# Fitting an antibody to an acidic face of a branching enzyme

The surface this antibody covers is rich in negative charge. A helix lined with glutamates and aspartates runs through it, flanked by a second helix, short strands and a histidine-bearing loop. It belongs to a bacterial 1,4-alpha-glucan branching enzyme, and the sequence used may be just one domain.

Target: MATKTKHTSQTTTDHEEIRKWAEERGAKPACVRGTGAKHDVGMLRLDFPGYTGEDKLEPISWEDWFEKFDERKLALVYQEQTADGEKSNFNKLISRED

Starting antibody variable domains: VH: DVQLQESGPSLVKPSQTLSLTCSVTGDSSRVRYISWIRKFPGNRLEYMGYVFKEGHTNYNPSLKSRISITRDTSKNQYYLDLNSVTTEDTATYYCANIARAYWGQGTLVTVSA VL: DIVLTQSPATLSVTPGNSVSLSCRASQSIDKLLHWYQQKSHESPRLLIKYADRRLSGIPSRFRGRGRGTRFRLSINSVETEDFGMYFCQQAESLPYTFGGGTKLEIK

Computed backbone of the complex, before any changes:
Amino acid sequence: MATKTKHTSQTTTDHEEIRKWAEERGAKPACVRGTGAKHDVGMLRLDFPGYTGEDKLEPISWEDWFEKFDERKLALVYQEQTADGEKSNFNKLISRED
Amino acid sequence: DVQLQESGPSLVKPSQTLSLTCSVTGDSSRVRYISWIRKFPGNRLEYMGYVFKEGHTNYNPSLKSRISITRDTSKNQYYLDLNSVTTEDTATYYCANIARAYWGQGTLVTVSA
Amino acid sequence: DIVLTQSPATLSVTPGNSVSLSCRASQSIDKLLHWYQQKSHESPRLLIKYADRRLSGIPSRFRGRGRGTRFRLSINSVETEDFGMYFCQQAESLPYTFGGGTKLEIK
């Protein structure tokens, strides 16, 4: 059984891979309110259904999300499934140079 | 500062391919993608699609079978190819970077027999 | 595709008076709406991103508001340089779409 690859974290910089993964989970591109500038969106987040975090999120377009993602040389660490086989929402933005 | 400039033929015959170039000058490091937008007679705007420097594209589904948006990063140039044009493709074509609010001046392309 | 309906199609105003332009979306786009101005023979000029974020260099008399399906662009004390076309654009889902425009003209 190849279940360990779906339980194992994946790292990607591919825009389509990220968008598909997020949209399959109902997540929308967002940033943290108050962390942006006039021509620059704030700190990037993915906003999942049921978000209850302390940071107030603002929706942004995928174009702005990916523009900043590439500008900051970020990568997305994510998992396809939890240990129970359900879709995982685990994700983390890291530097490509880590 | 960044400048965007569209170039290409102003007249294209039906069934041919419309090919345009967007040249990026100035601080081109600020431009990580280009979108193409066109304005038809009668002031209707249509978003055509985009390409990022890394090659990622997205196309308007209404154009998907006919459109190709590409780039040459060594030249800081981005390209629009629209196949099998008809007179309904007559429009002013713009390249833009919406994230940074840069727009080219636009180029009118007339499709006529 | 998300349809944006702008009204009125034409708005005549005497300089110094204030106006409000409407943009209505066929489904919720949250705050993912941009406003552009386009004068004759010029490219579109982005005024406001995300419903209410006015860009650098845009006069404070321009104000955007709205969320969901109903959006407005207000221009307080219209100046002669403000006449021209105004377009809204949604950025919620691809393909992005534009409204049909409102022509702001001198009364």
């Amino acid at each position: 059984m190849a279940t360990k690859t779906k339980h194992t974290s994946q790292t990607t910089t591919d825009h389509e891979e990220i968008r598909k993964w997020a949209e399959e989970r109902g997540a929308k591109p967002a940033c943290v309110r108050g962390t942006g500038a006039k021509h620059d969106v704030g700190m990037l987040r993915l906003d999942f259904p049921g978000y209850t975090g302390e940071d107030k999120l603002e929706p942004i377009s995928w174009e702005d999300w990916f523009e900043k993602f590439d500008e900051r040389k970020l990568a997305l660490v994510y998992q396809e499934q939890t240990a129970d086989g359900e879709k995982s929402n685990f994700n983390k933005l890291i530097s490509r140079e880590d | 500062d960044v400048q965007l400039q569209e170039s290409g033929p102003s007249l294209v015959k039906p069934s041919q391919t419309l090919s345009l170039t967007c040249s990026v000058t100035g601080d081109s490091s600020r431009v990580r993608y280009i979108s193409w937008i066109r304005k038809f007679p009668g002031n209707r705007l249509e978003y055509m699609g985009y390409v990022f420097k890394e090659g990622h594209t997205n196309y308007n589904p209404s154009l998907k079978s006919r459109i190709s948006i590409t780039r040459d990063t060594s030249k800081n140039q981005y390209y629009l190819d629209l196949n099998s044009v008809t007179t309904e493709d007559t429009a002013t074509y713009y390249c833009a970077n919406i994230a940074r609010a840069y727009w080219g001046q636009g180029t009118l392309v007339t499709v006529s027999a | 595709d998300i349809v944006l309906t702008q009204s009125p199609a034409t708005l005549s105003v005497t300089p110094g008076n204030s106006v409000s332009l409407s943009c209505r979306a066929s489904q919720s786009i949250d705050k993912l709406l941009h406003w552009y101005q386009q004068k004759s023979h010029e490219s579109p000029r982005l005024l406001i991103k995300y419903a209410d974020r006015r860009l650098s260099g845009i006069p404070s008399r321009f104000r955007g508001r709205g969320r969901g399906t109903r959006f407005r662009l207000s221009i307080n004390s219209v100046e002669t340089e403000d006449f021209g076309m105004y377009f809204c654009q949604q950025a919620e889902s691809l393909p992005y779409t534009f409204g049909g425009g409102t022509k702001l003209e001198i009364k």

All structures and outcomes here are computed, not measured. Numbering runs sequentially along each chain, without an antibody scheme. Antibody residues are marked heavy-chain or light-chain, and unmarked residues are the target's. Each trial edits the working design, the best so far, and is compared with it.

## The acidic helix and the rim around it

The first trial pairs heavy-chain Y33F and F52Y, and computed binding holds steady. Without its hydroxyl, heavy-chain Phe33 keeps Glu63 but leaves Glu67. With an added one, heavy-chain Tyr52 keeps His15 but leaves Phe66 and Glu67. A new salt bridge from heavy-chain Arg32 to Glu67 may compensate. Neither edit is kept.

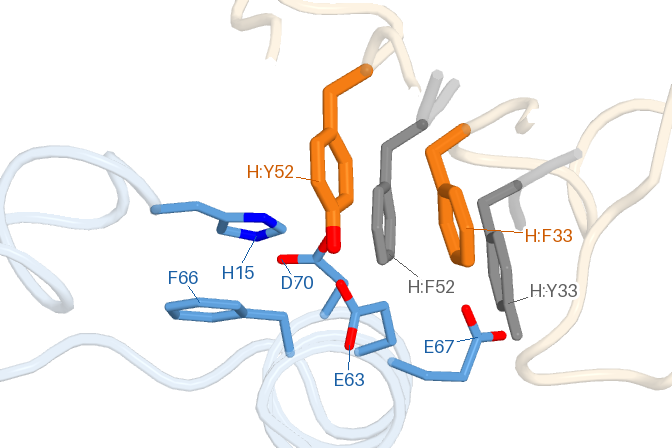
Heavy-chain Y33F and F52Y near His15, Glu63, Phe66 and Glu67, with old side chains gray, new ones orange and target residues blue. These views use one predicted model apiece and draw its polar contacts as dashes; the text goes by what most predictions agree on, which may be fewer bonds.

With light-chain S93Q, computed binding goes up. Neither the serine nor the longer glutamine in this CDR-L3 position touches the target consistently, so contacts don't explain the gain. The edit joins the working design.

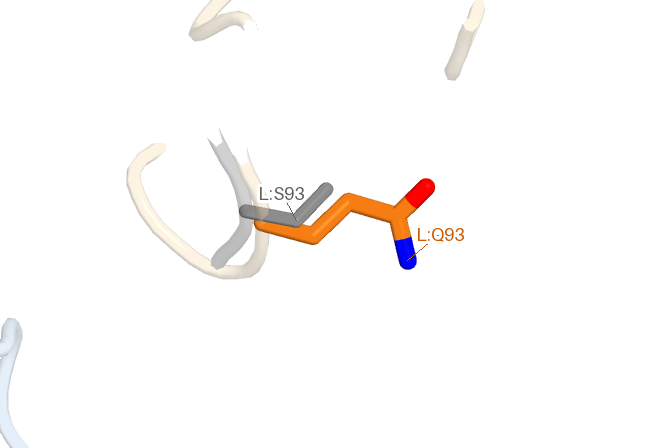
Light-chain S93Q, with no target residue close enough to draw.

Heavy-chain Y33N and light-chain S56Y leave computed binding about level. The small asparagine gives up the old ring's packing against Glu63 and Glu67, and nearby hydrogen bonds to Glu63 vanish. Light-chain Tyr56 rests against His39, where serine made a backbone hydrogen bond. Both edits are set aside.

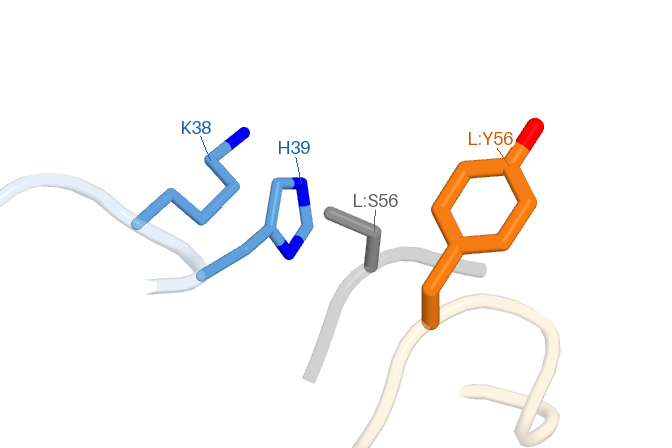
Light-chain S56Y beside Lys38 and His39.

Next come heavy-chain H56K and light-chain R53I, and computed binding goes down. The lysine trades histidine's packing on Asp14 and His15 for a salt bridge to Asp14. The uncharged isoleucine cannot keep arginine's salt bridge to Glu58 and only grazes Lys38. Either loss could be responsible, and the pair is dropped.

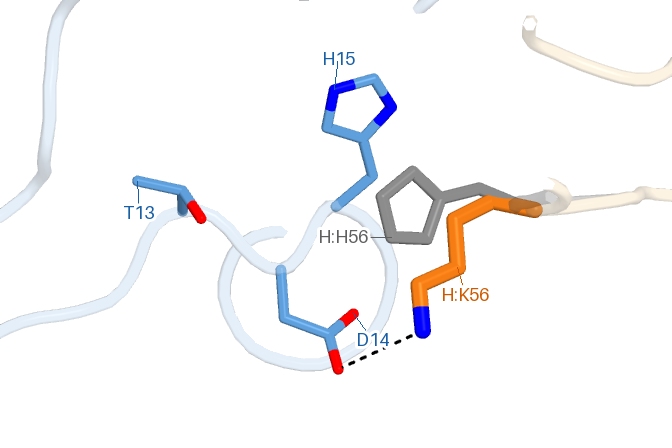
Heavy-chain H56K beside Thr13, Asp14 and His15.

## CDR-H2 and the Lys28 edge

Heavy-chain N58R sends computed binding sharply down. The asparagine only brushed Arg19, and the variant has no reliable pose to inspect. Placing one arginine near another could be costly, but that is a guess about this particular background. The edit is discarded.

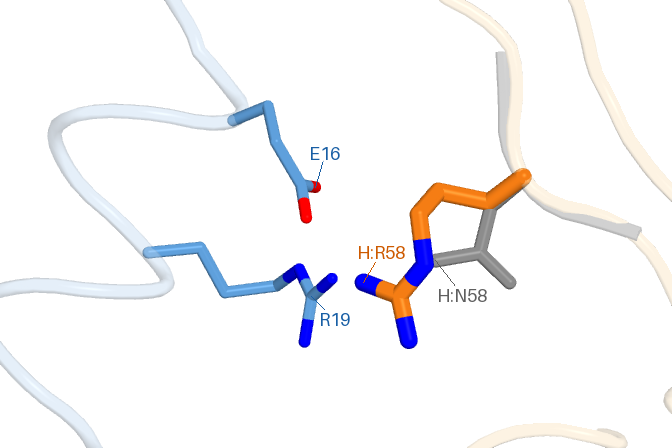
Heavy-chain N58R near Glu16 and Arg19, with the variant laid onto the earlier design's pose.

Under heavy-chain F52D and N58F, computed binding hardly moves. The antibody, however, docks differently. Heavy-chain Asp52 forms a salt bridge with Lys28, abandoning the phenylalanine's site on His15, Phe66 and Glu67, while heavy-chain Phe58 finds no lasting partner. Similar outcomes can hide different interfaces. Neither edit stays.

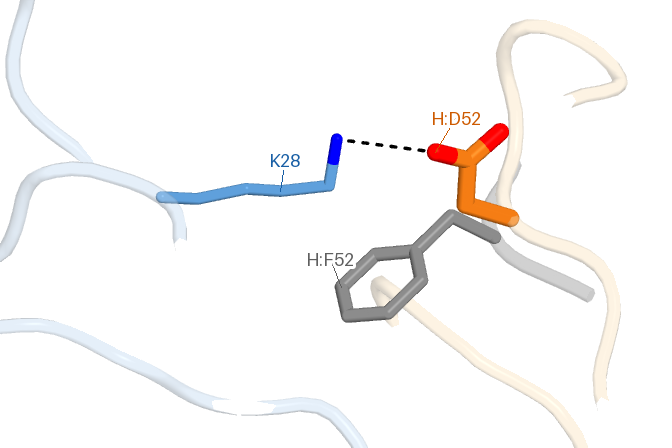
Heavy-chain F52D beside Lys28, with the old binder laid onto the new pose.

Light-chain E92D leaves computed binding essentially unchanged. Aspartate is one carbon shorter than glutamate but still pairs with Lys28, so either acid seems to serve. Elsewhere, heavy-chain Arg100 gains a salt bridge to Asp40 and light-chain Leu32 loses touch with Ser61. The glutamate remains.

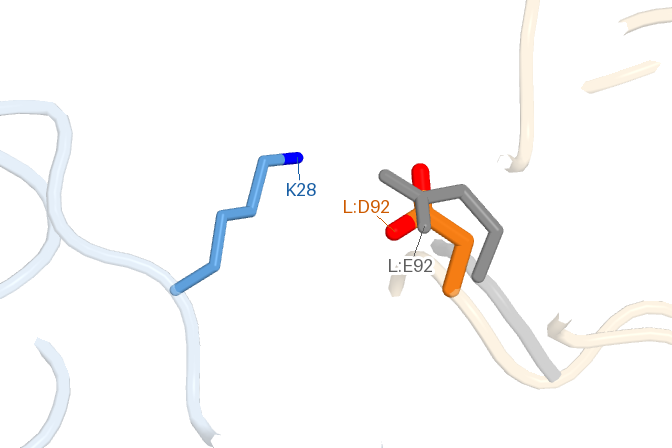
Light-chain E92D beside Lys28.

## Around Ser61, Asp64 and Glu67

The next trial combines heavy-chain A99S and light-chain A91V, and computed binding goes up. Both alanines scarcely reached the target. Heavy-chain Ser99 now hydrogen-bonds to Asp64 and Glu67, and the bulkier light-chain Val91 sits against Ser61. Light-chain Tyr96 also takes over hydrogen bonding to Glu63 from heavy-chain Ser35 and Tyr47. Slightly larger side chains plausibly fill spare room, though the credit cannot be divided. Both are carried forward.

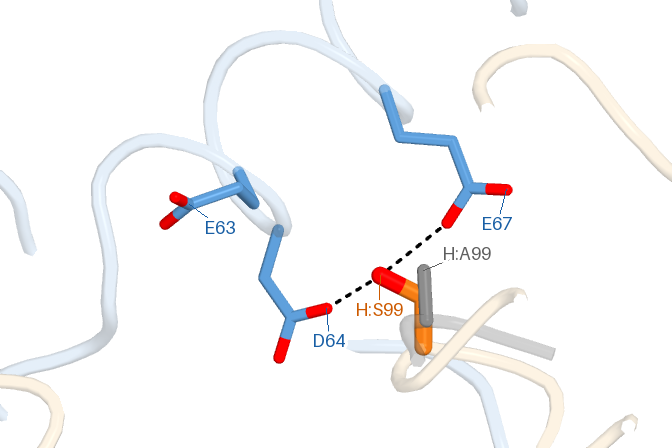
Heavy-chain A99S beside Glu63, Asp64 and Glu67.

With heavy-chain F52L and light-chain Y50W, computed binding goes down steeply, and no dependable pose emerges. Heavy-chain Phe52 had lain against His15, Glu63, Phe66 and Glu67. Light-chain Tyr50 had packed on Ile60 and hydrogen-bonded to Ser61 and Asp64. Tryptophan is larger and lacks that hydroxyl, a plausible problem, though the leucine may contribute. Both are rejected.

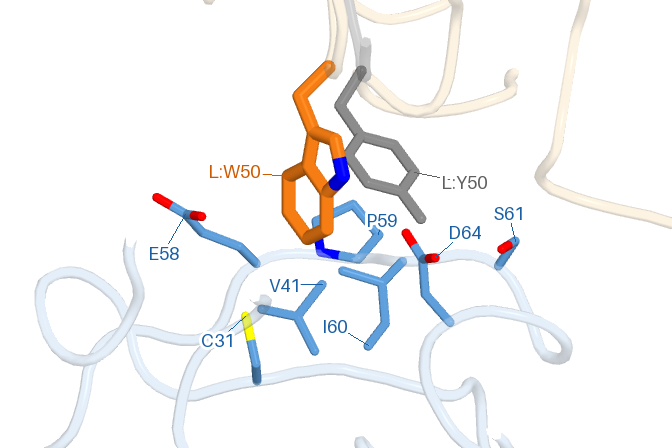
Light-chain Y50W near Pro59, Ile60, Ser61 and Asp64, with the variant laid onto the earlier design's pose.

Heavy-chain R32A and light-chain K49P bring computed binding down. The alanine still meets Glu67, adding a backbone hydrogen bond, but no longer reaches Asp70 or Glu71. The proline removes lysine's salt bridge to Asp64 and may strain the framework, and light-chain Arg53 loses its bridge to Glu58 too. The working design stands.

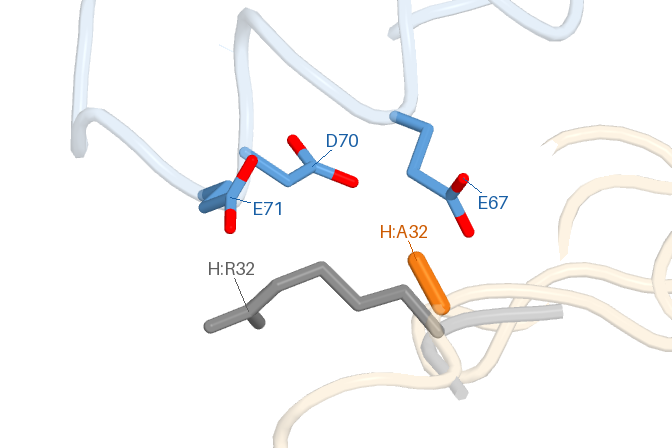
Heavy-chain R32A beside Glu67, Asp70 and Glu71.

For light-chain Y50L and S56R, computed binding goes a long way down. The variant cannot be placed with confidence. The replaced serine only skimmed Lys38 and His39, whereas leucine can't supply the tyrosine's hydrogen bonds to Ser61 and Asp64. As with tryptophan, suspicion falls on losing light-chain Tyr50, although neither trial isolates it. Nothing is kept.

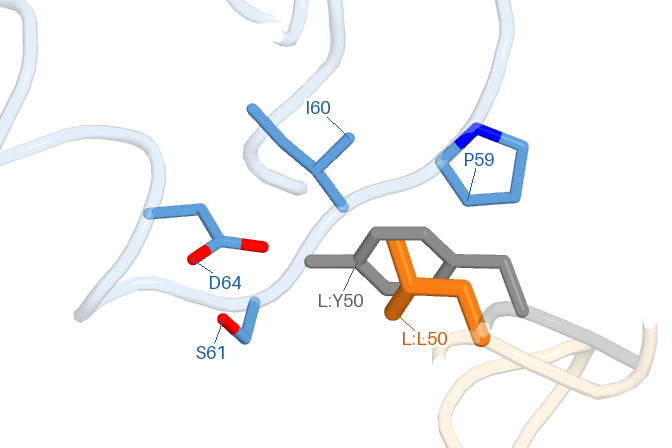
Light-chain Y50L near Pro59, Ile60, Ser61 and Asp64.

## Charged positions across the interface

Heavy-chain E54S is tried with heavy-chain N58R, and computed binding goes up. The glutamate sat close to the like-charged Asp70, and the neutral serine removes that pairing while lightly touching His15. The arginine packs against Arg19 despite their shared charge. Since N58R alone fared badly, relief of repulsion at Asp70 is a tempting explanation, but the working design has also changed since then. Both edits are adopted.

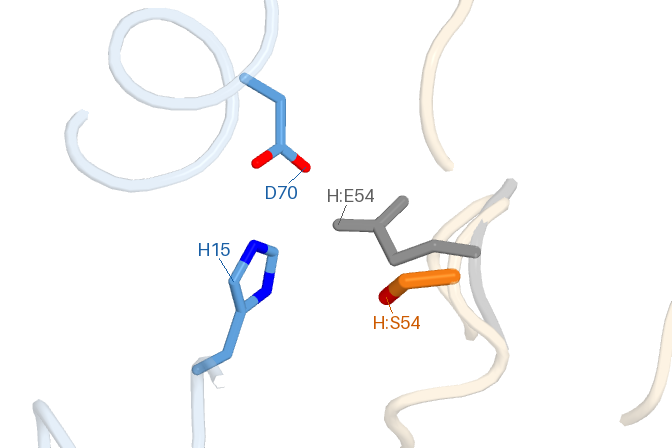
Heavy-chain E54S near His15 and Asp70.

Heavy-chain S35E with light-chain E92I drives computed binding far down, leaving no trustworthy pose. The serine had no stable contact here, but it bonded to Glu63 earlier, so a glutamate in its place may face repulsion. The isoleucine also forfeits the salt bridge to Lys28. The two effects can't be separated, and neither edit survives.

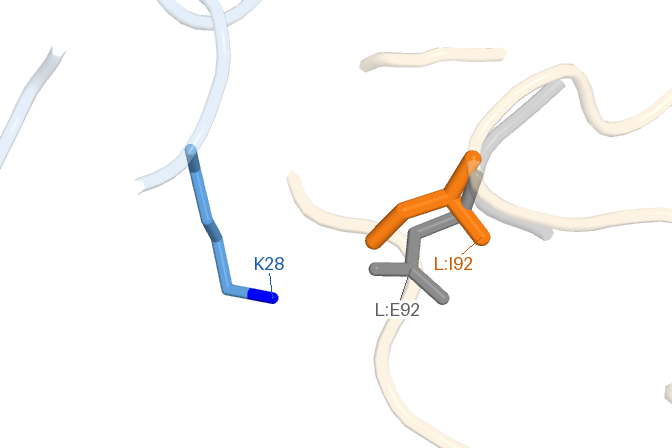
Light-chain E92I near Lys28, with the variant laid onto the earlier design's pose.

With heavy-chain R32L and light-chain K31I, computed binding goes up. Leucine covers Glu67, Asp70 and Glu71 as arginine did, and adds a backbone hydrogen bond to Glu67. Alanine made that bond too but covered less, so reach may matter more than charge here. Light-chain Ile31 makes a nonpolar contact with Pro59, where lysine had no steady partner. The pair enters the working design.

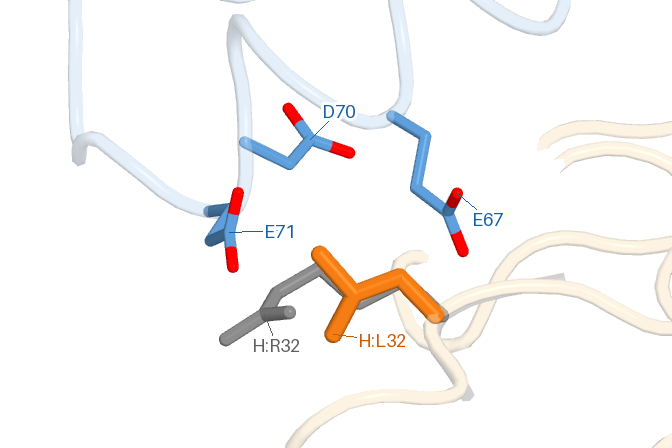
Heavy-chain R32L beside Glu67, Asp70 and Glu71.

## The His15 patch

After heavy-chain F52K and light-chain S56Y, computed binding goes down. The lysine hydrogen-bonds to His15 and pairs with Glu16, but the old packing on Phe66 and Glu67 disappears, and heavy-chain His56 slips off His15. Light-chain Tyr56 again lies against His39. It was tolerated in an earlier pairing, making the lysine the likelier cause. Both are left behind.

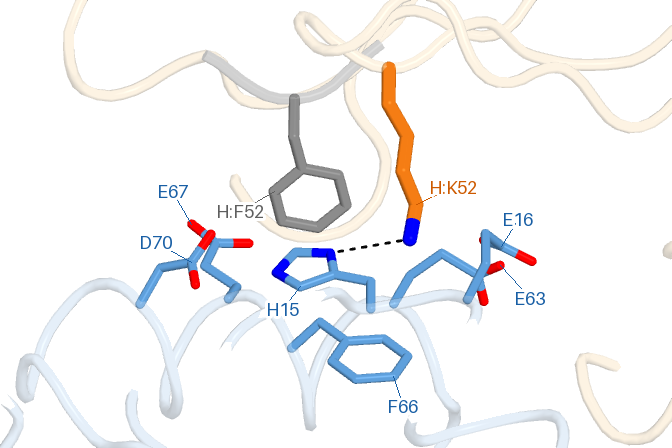
Heavy-chain F52K among His15, Glu16, Phe66 and Glu67.

Heavy-chain F52D and light-chain E92A give much the same computed binding. The aspartate loses the ring's packing and sits near the like-charged Glu16, while the alanine gives up the Lys28 salt bridge. New contacts may make up the difference: heavy-chain Lys53 reaches His15 and Asp70, and heavy-chain Tyr50 bonds to Arg19. Evidently neither replaced side chain is indispensable in the model, but the edits are not kept.

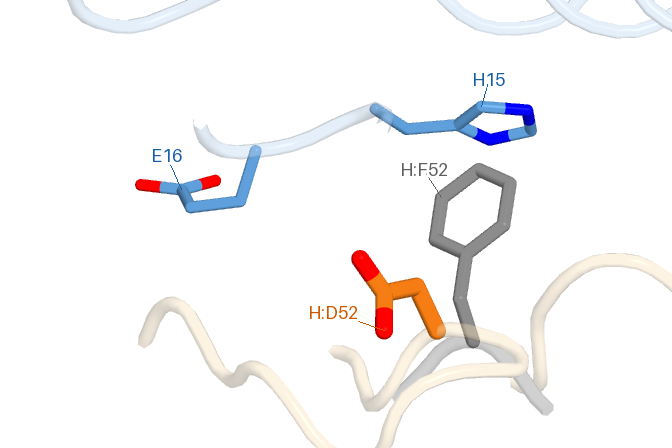
Heavy-chain F52D near His15 and Glu16, with the old binder laid onto the new pose.

## What this surface asks of a binder

The best design carries heavy-chain R32L, E54S, N58R and A99S with light-chain K31I, A91V and S93Q. Its computed binding is far above the start's, and its interface is confidently predicted.

Best design: VH: DVQLQESGPSLVKPSQTLSLTCSVTGDSSRVLYISWIRKFPGNRLEYMGYVFKSGHTRYNPSLKSRISITRDTSKNQYYLDLNSVTTEDTATYYCANISRAYWGQGTLVTVSA VL: DIVLTQSPATLSVTPGNSVSLSCRASQSIDILLHWYQQKSHESPRLLIKYADRRLSGIPSRFRGRGRGTRFRLSINSVETEDFGMYFCQQVEQLPYTFGGGTKLEIK

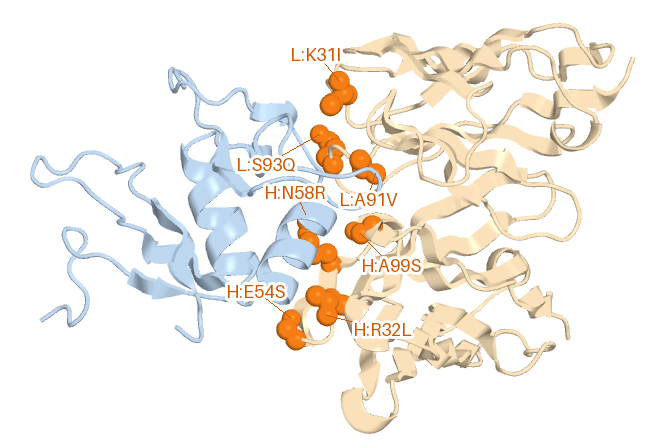
The whole final complex, with the target pale blue, the binder pale orange and side chains that differ from the start as orange spheres.

Along the acidic helix, the predictions favor hydrogen-bond donors and well-placed positive charges. Light-chain Tyr50 serves Ser61 and Asp64, light-chain Tyr96 serves Glu63, and heavy-chain Ser99 serves Asp64 and Glu67. Salt bridges run from heavy-chain Arg100 to Glu67 and Glu71, from light-chain Lys49 to Asp64 and, on the neighboring strand, from light-chain Arg53 to Glu58.

They also favor nonpolar packing, even on this charged face: heavy-chain Leu32 along the helix, light-chain Ile31 on Pro59 and light-chain Val91 on Ser61. Heavy-chain Phe52 and His56 cover His15, though the phenylalanine can sometimes be replaced without loss, as can the acid facing Lys28.

The predictions argue against replacing light-chain Tyr50, removing the bridges to Asp64 and Glu58, or putting acids at heavy-chain positions 35 and 54. They also caution against trading packing for a salt bridge near His15. Most of these lessons come from paired edits, and heavy-chain N58R shows how much a predicted effect can depend on the rest of the design.